# Mutating a nanobody against a Paenibacillus DUF4325 protein

The surface this nanobody covers is a patch of helices and neighbouring strands on a DUF4325 domain-containing protein from Paenibacillus. It combines hydrophobic side chains, exposed backbone and several charged residues. All structures here are computed, and each effect on binding is a prediction from scoring a modelled interface, not a measurement.

Target sequence: MVMIKVIDHVNQCYSNSDGDVIRVLIAEYLGKGQKVSVSFDKIDSVSTSFVNSAFIDLLEVYTFDMIRQLLGFTDSSKSINDLIKKRFSFEVNERNTLLNV

Starting nanobody: QVQLVESGGGLVQVGGSLRLSCVVSGSVSSMLIMGWYRQAPGKRREMVADIDNFGLANYAGSVKGRFTISRDNAKKTSYLQMNNVKPEDTGVYYCRLDSDDDYWGQGTQVTVSS

Modelled complex:
Amino acid sequence: MVMIKVIDHVNQCYSNSDGDVIRVLIAEYLGKGQKVSVSFDKIDSVSTSFVNSAFIDLLEVYTFDMIRQLLGFTDSSKSINDLIKKRFSFEVNERNTLLNV
Amino acid sequence: QVQLVESGGGLVQVGGSLRLSCVVSGSVSSMLIMGWYRQAPGKRREMVADIDNFGLANYAGSVKGRFTISRDNAKKTSYLQMNNVKPEDTGVYYCRLDSDDDYWGQGTQVTVSS
């Protein structure tokens, strides 16, 4: 399993640009079918914009079934975990609702 | 080194409830998917429920609405709440962890009696 430390690649986790940096790194491994752990060591908080561009935007290229099998998180606070879970729960449910006929 | 230990199995009456627990011990990377599978005598092992690290769960059709999977990452534990149990729920229940590798527990017996 490959580890990506957020602090090694961005100074802050505020903007969509900050998240895009992380998303590109994740996508390199997901495209190879490799499991990835994203570490939030030394990161206190993240914005919704960061979560959207770093993680939610992976749904534009990869199915949620693939993401849930390959992408994990470590060293994250409860608030970071709750934001990621909320964002994915909303987006996955919206996409499933649109696909049900 | 990594071990999954199920608990909470036993005898339960039809229509009753039971809660299974699975504790992960040892050093493991990100816990991606935690799951519960079951096997009745003479049948193949089947998925009952799983839950990812995003908190999203999948259920077998036969248990949907009756069983609930949850996880507590701080305790490295998954739970299967079994409500309104039926005779067909009888079997050995196995905990699964998908991480760097695929890990399985030894299983816990659940017996539903009338």

Numbering runs sequentially along each chain rather than following an antibody scheme. At the start, the binder's CDR1 lies against target M1, K35, S37 and R68 to L70. In CDR2, D50 and D52 form salt bridges with target R68, while F54 and L56 cover a hydrophobic patch that includes target F64 and F88. In CDR3, D98 and S99 hold target K35. Every mutation is in the binder, and each design is made from, and compared with, the best design so far.

## 1. I33S + N53W + S99Q

I33S + N53W + S99Q ranks far lower than the start. Originally, I33 rests against target R68 and Q69, while N53 and S99 make backbone-mediated hydrogen bonds with target L71 and K35. The variant cannot be placed reliably, so its contacts are unknown and no one mutation can be blamed.

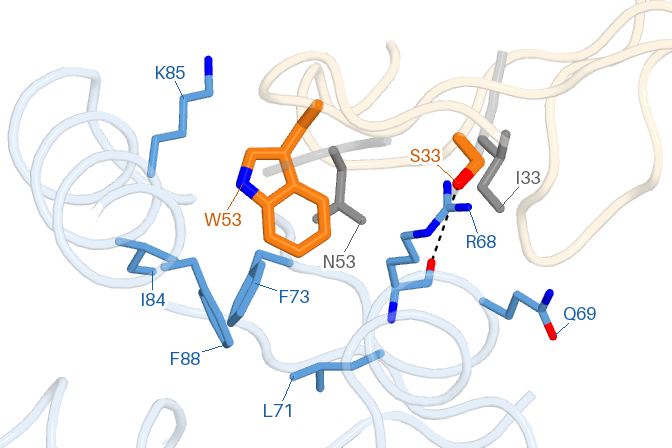
N53W and I33S near target R68, Q69, L71 and F73, with old side chains gray, new ones orange and target residues blue. Throughout, dashed lines are the polar contacts of just the one model drawn; a bond that most other predictions lack is treated as absent in the text.

## 2. L32E + I33N + L56S

With L32E + I33N + L56S, the nanobody is predicted to bind much more weakly. L32 had covered target M1, K35 and L70, and L56 target F64, S89 and V92. Making these and I33 polar plausibly strips away hydrophobic packing, though the model settles on no arrangement that could confirm it.

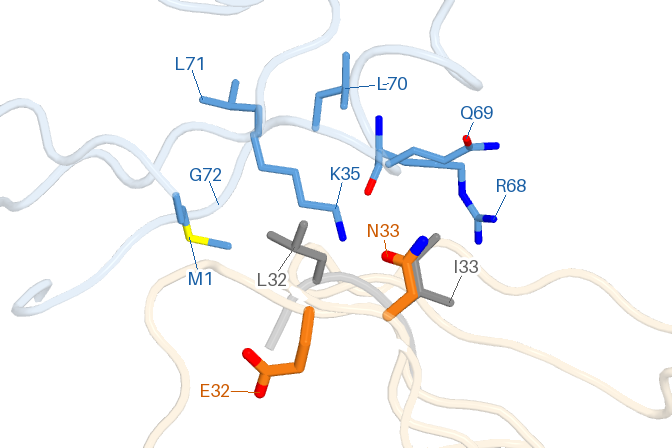
L32E and I33N, laid onto the earlier design's pose, near target M1, K35, R68 and L70.

## 3. S30H

S30H is inferior by the score. This CDR1 serine touches target M1 and G72 and hydrogen-bonds to S37. Histidine still reaches M1 and S37 but makes no such bond, and binder S29 and L32 both lose M1. The larger ring may unsettle the loop.

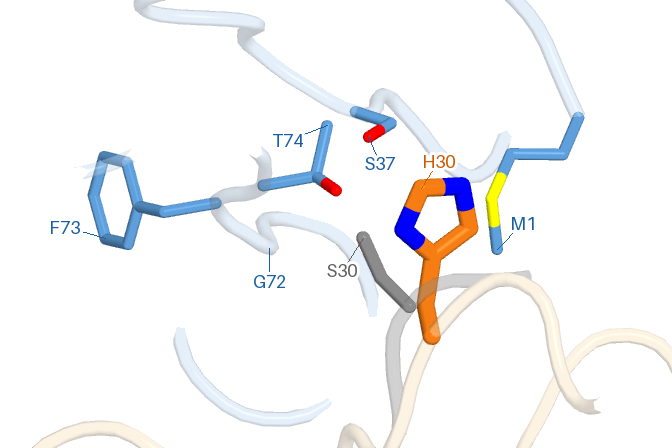
S30H beside target M1, S37 and G72.

## 4. N53Y + D100W

N53Y + D100W is predicted to weaken binding greatly. Large aromatics replace the asparagine bonded to target L71 and a CDR3 aspartate that only grazes target M1 and K35. Crowding is possible, but the complex is too uncertain to show it.

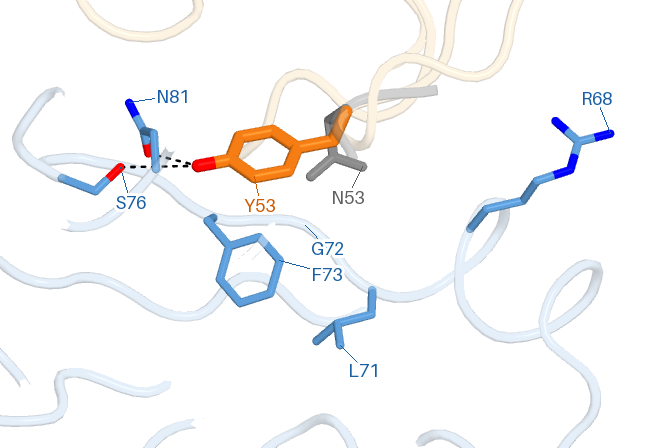
N53Y near target L71, G72 and F73.

## 5. I33T

I33T ranks lower. Isoleucine in this CDR1 position lies against target R68 and Q69, whereas the smaller, more polar threonine holds neither consistently. Binder S29, F54 and L56 also lose target M1, L71 and S89, respectively. Isoleucine's nonpolar bulk therefore seems to help seat both CDR1 and CDR2.

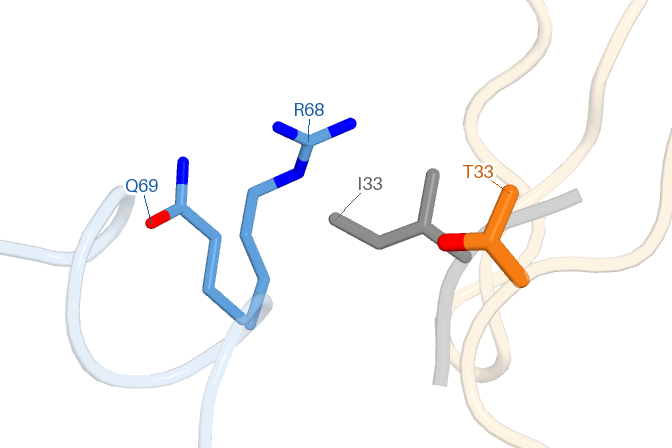
I33T next to target R68 and Q69.

## 6. D50R + L56V + N58Y

The combination D50R + L56V + N58Y is far inferior by the score. R50 puts a positive charge beside target R68, where there had been a salt bridge. V56 keeps target F64 but loses S89, V92 and the backbone hydrogen bond to R68. Y58 now leans on R68, and binder S29 gains a backbone bond to target S37, but the charge reversal and lost packing probably outweigh these additions.

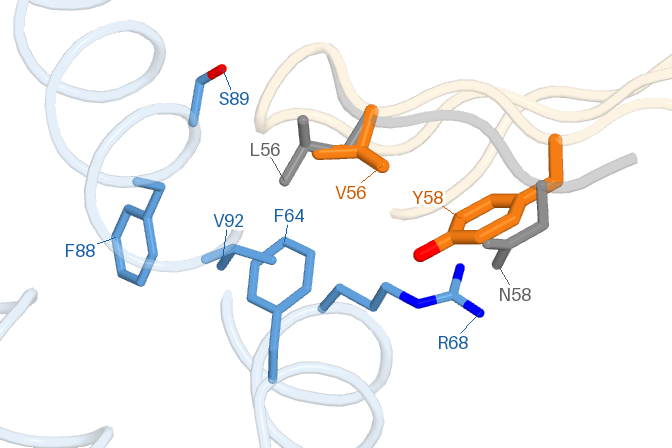
L56V and N58Y with target F64, R68, S89 and V92.

## 7. S30L + I33G + N53I

S30L + I33G + N53I is predicted to bind more weakly. L30 touches target M1, K35 and S37, and I53 touches G72 and F73, but neither side chain can hydrogen-bond as its predecessor did. G33 lets go of the target, and the salt bridge from binder D50 to target R68 disappears. In CDR1, S29 and L32 trade target M1 for S37 and L71. The new contacts apparently do not repay the losses.

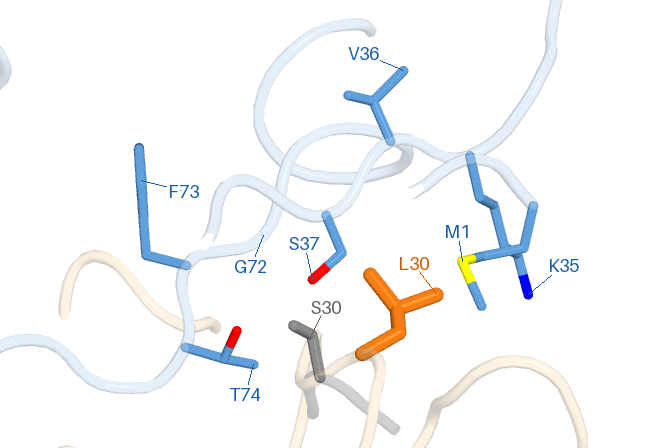
S30L among target M1, K35, S37 and G72.

## 8. S30W + I33H + D98W

S30W + I33H + D98W ranks much lower. Bulky rings replace the serine bonded to target S37, the isoleucine against R68 and Q69, and the aspartate paired with K35. Tryptophan cannot form that salt bridge, but without a trustworthy structure the three effects cannot be separated.

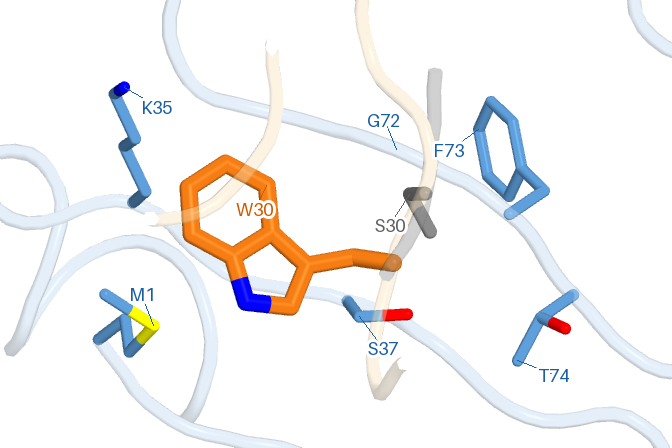
S30W near target M1, K35 and S37.

## 9. L32V + D52E

L32V + D52E is predicted to weaken binding sharply, although both substitutions are conservative. The shorter V32 exchanges target M1, K35 and L70 for G72. The longer E52 keeps the R68 salt bridge but leaves F64. Binder N53 loses its bond to target L71, I33 loses Q69, and F54 newly reaches N81 and K85. This suggests a shifted interface, in which side-chain length matters as well as chemical class.

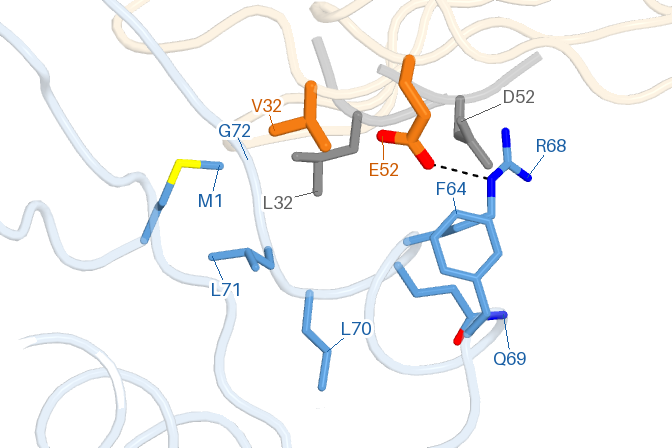
L32V and D52E with target M1, F64, R68, L70 and G72.

## 10. L32I + G55R + N58I

By the score, L32I + G55R + N58I is inferior. I32 keeps target M1 but swaps K35 and L70 for Q69. In CDR2, R55 forms a salt bridge with target D82 and presses against K85, which glycine only brushed, while I58 makes fuller contact with R68. Binder N53 loses its bond to target L71, as it did alongside V32. Branching near the backbone may suit position 32 poorly, though neither design isolates it.

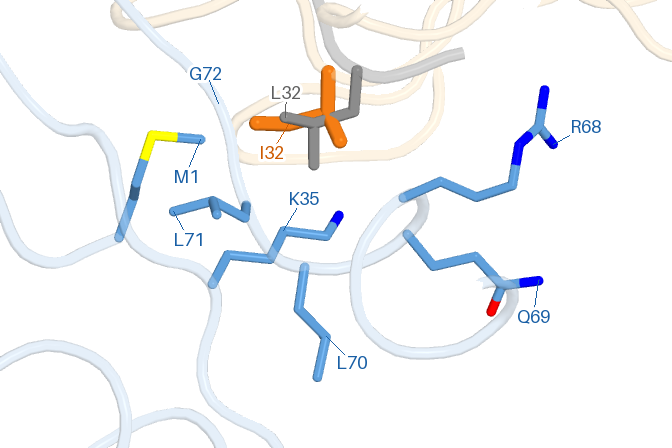
L32I near target M1, K35, Q69 and L70.

## 11. S30G + N53I + N58D

For S30G + N53I + N58D, the prediction is much weaker binding. The side chains that bonded to target S37 and L71 are gone, and an acid replaces the asparagine skimming R68. No dependable placement emerges, so whether D58 could pair with that arginine stays unknown.

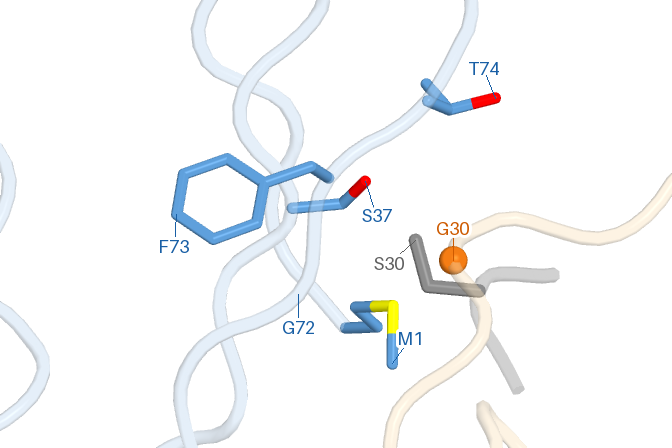
S30G beside target M1, S37 and G72.

## 12. D50P + D52S

D50P + D52S ranks far lower. It removes both CDR2 carboxylates that paired with target R68, and proline may also distort the binder's backbone. The position of the variant is uncertain, but the result fits an important role for charge pairing here.

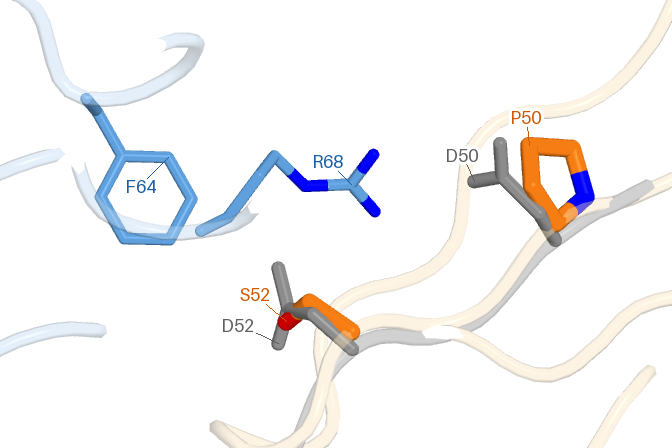
D50P and D52S, laid onto the earlier design's pose, near target F64 and R68.

## 13. N53S + D101G + D102E

N53S + D101G + D102E is predicted to bind more tightly, and all three mutations carry forward into the best design so far. The smaller S53 preserves the hydrogen bond to the target's L71 backbone. Binder L56 gains target F88, while S29 slips from M1. CDR3 positions 101 and 102 have no lasting contact before or after. Serine may help CDR2 settle, but indirect CDR3 effects could also explain the gain.

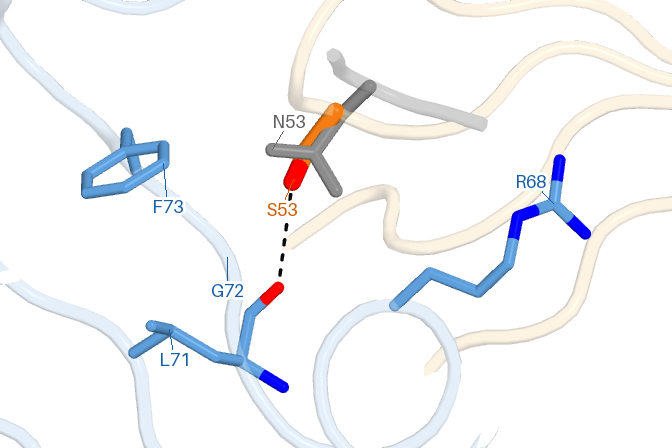
N53S alongside target R68, L71, G72 and F73.

## 14. D52S + S53G

D52S + S53G is predicted to weaken binding relative to design 13. S52 still touches target R68 but cannot form a salt bridge, and G53 gives up the bond to L71. Binder L56 also loses its backbone bond to R68. CDR2 appears to need these polar anchors, although their separate contributions are unresolved.

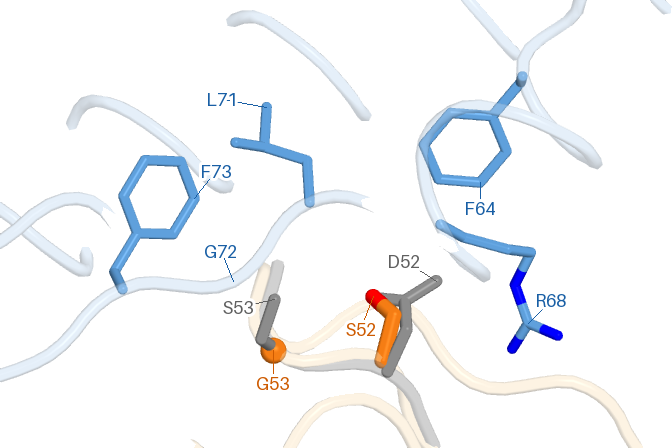
D52S and S53G near target R68, L71 and G72.

## 15. S30D

S30D is greatly inferior by the score. In design 13, S30 simply rests against target M1. Aspartate keeps that contact and adds hydrogen bonds to target S37 and the F73 backbone, so the contacts do not explain the result. One possibility is the cost of removing water from a charge that has no salt-bridge partner.

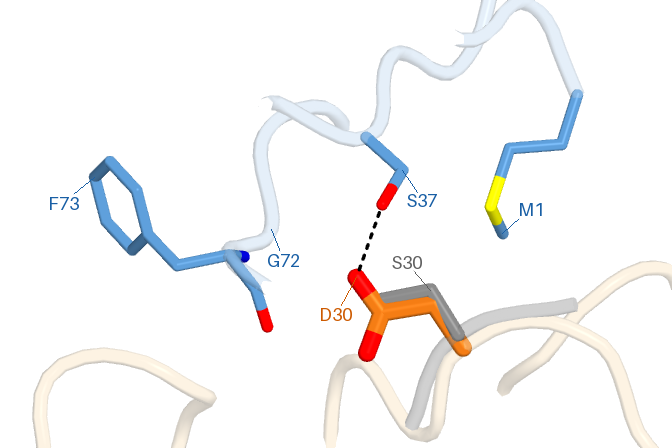
S30D with target M1, S37 and F73.

## 16. S29V

S29V ranks higher and is kept in the best design so far. At this CDR1 position, serine hardly reaches target M1, whereas valine sits against it, a natural hydrophobic match for methionine. Binder S30 regains its hydrogen bond to target S37, though F54 loses I84. Firmer seating of CDR1 is the likely benefit.

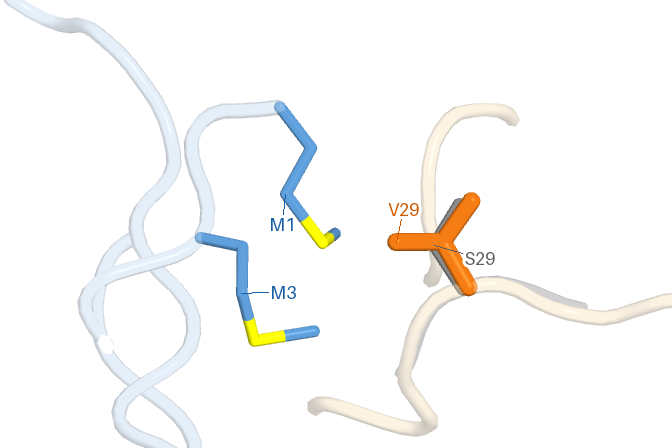
S29V beside target M1 and M3.

## 17. N58K + D100E

N58K + D100E is predicted to strengthen binding over design 16, and both mutations are retained. Where asparagine only skimmed target R68, K58 lies along it and forms a salt bridge with target D65. That pairing plausibly outweighs the repulsion between lysine and arginine. E100 remains marginal, brushing target K35 as well as M1, so K58 is the likelier contributor, although it is not tested alone.

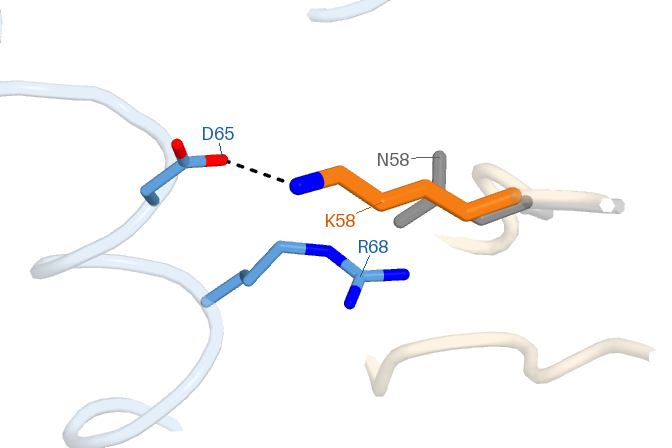
N58K with target D65 and R68.

## The resulting nanobody

Design 17 is the best overall and ranks far higher than the start, with a confidently modelled interface. It carries S29V + N53S + N58K + D100E + D101G + D102E. In this model, binder S53 touches target G72, and its hydrogen bond goes to the backbone of F73 instead of L71.

Final sequence: QVQLVESGGGLVQVGGSLRLSCVVSGSVVSMLIMGWYRQAPGKRREMVADIDSFGLAKYAGSVKGRFTISRDNAKKTSYLQMNNVKPEDTGVYYCRLDSEGEYWGQGTQVTVSS

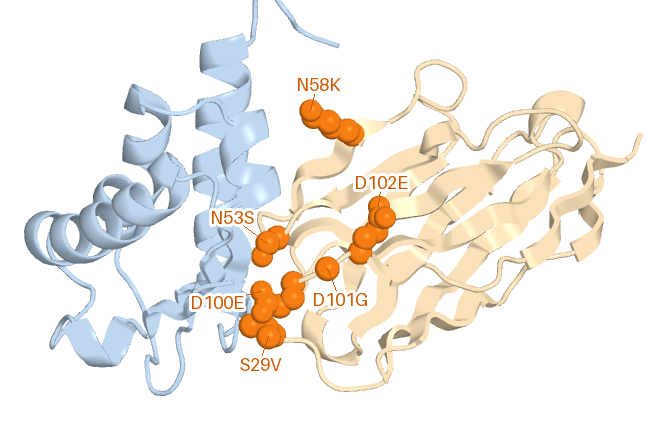
The whole final complex, with the target pale blue, the binder pale orange and side chains that differ from the start as orange spheres.

## What this target wants from a binder

The predictions favor a binder organized around target R68, with aspartates at 50 and 52 pairing with its charge and isoleucine at 33 against R68 and Q69. Beside these, aromatic F54 and aliphatic L56 cover the hydrophobic patch around target F64 and F88, although F54 is never varied. A small hydrogen-bonding residue at 53 suits the exposed target backbone, and lysine at 58 can reach target D65.

Around target M1, the predictions favor valine at 29 and leucine at 32, with a small, neutral serine at 30 bonding to target S37. Binder D98 and S99 hold target K35 through a salt bridge and a backbone-mediated hydrogen bond.

The clearest things to avoid are histidine or aspartate at 30 and threonine at 33, each of which ranks lower on its own. Combined mutations also argue against large aromatics at 53, smaller residues at 56, reshaping L32 and removing the acids around target R68. Extra contacts, even hydrogen bonds, do not guarantee tighter predicted binding.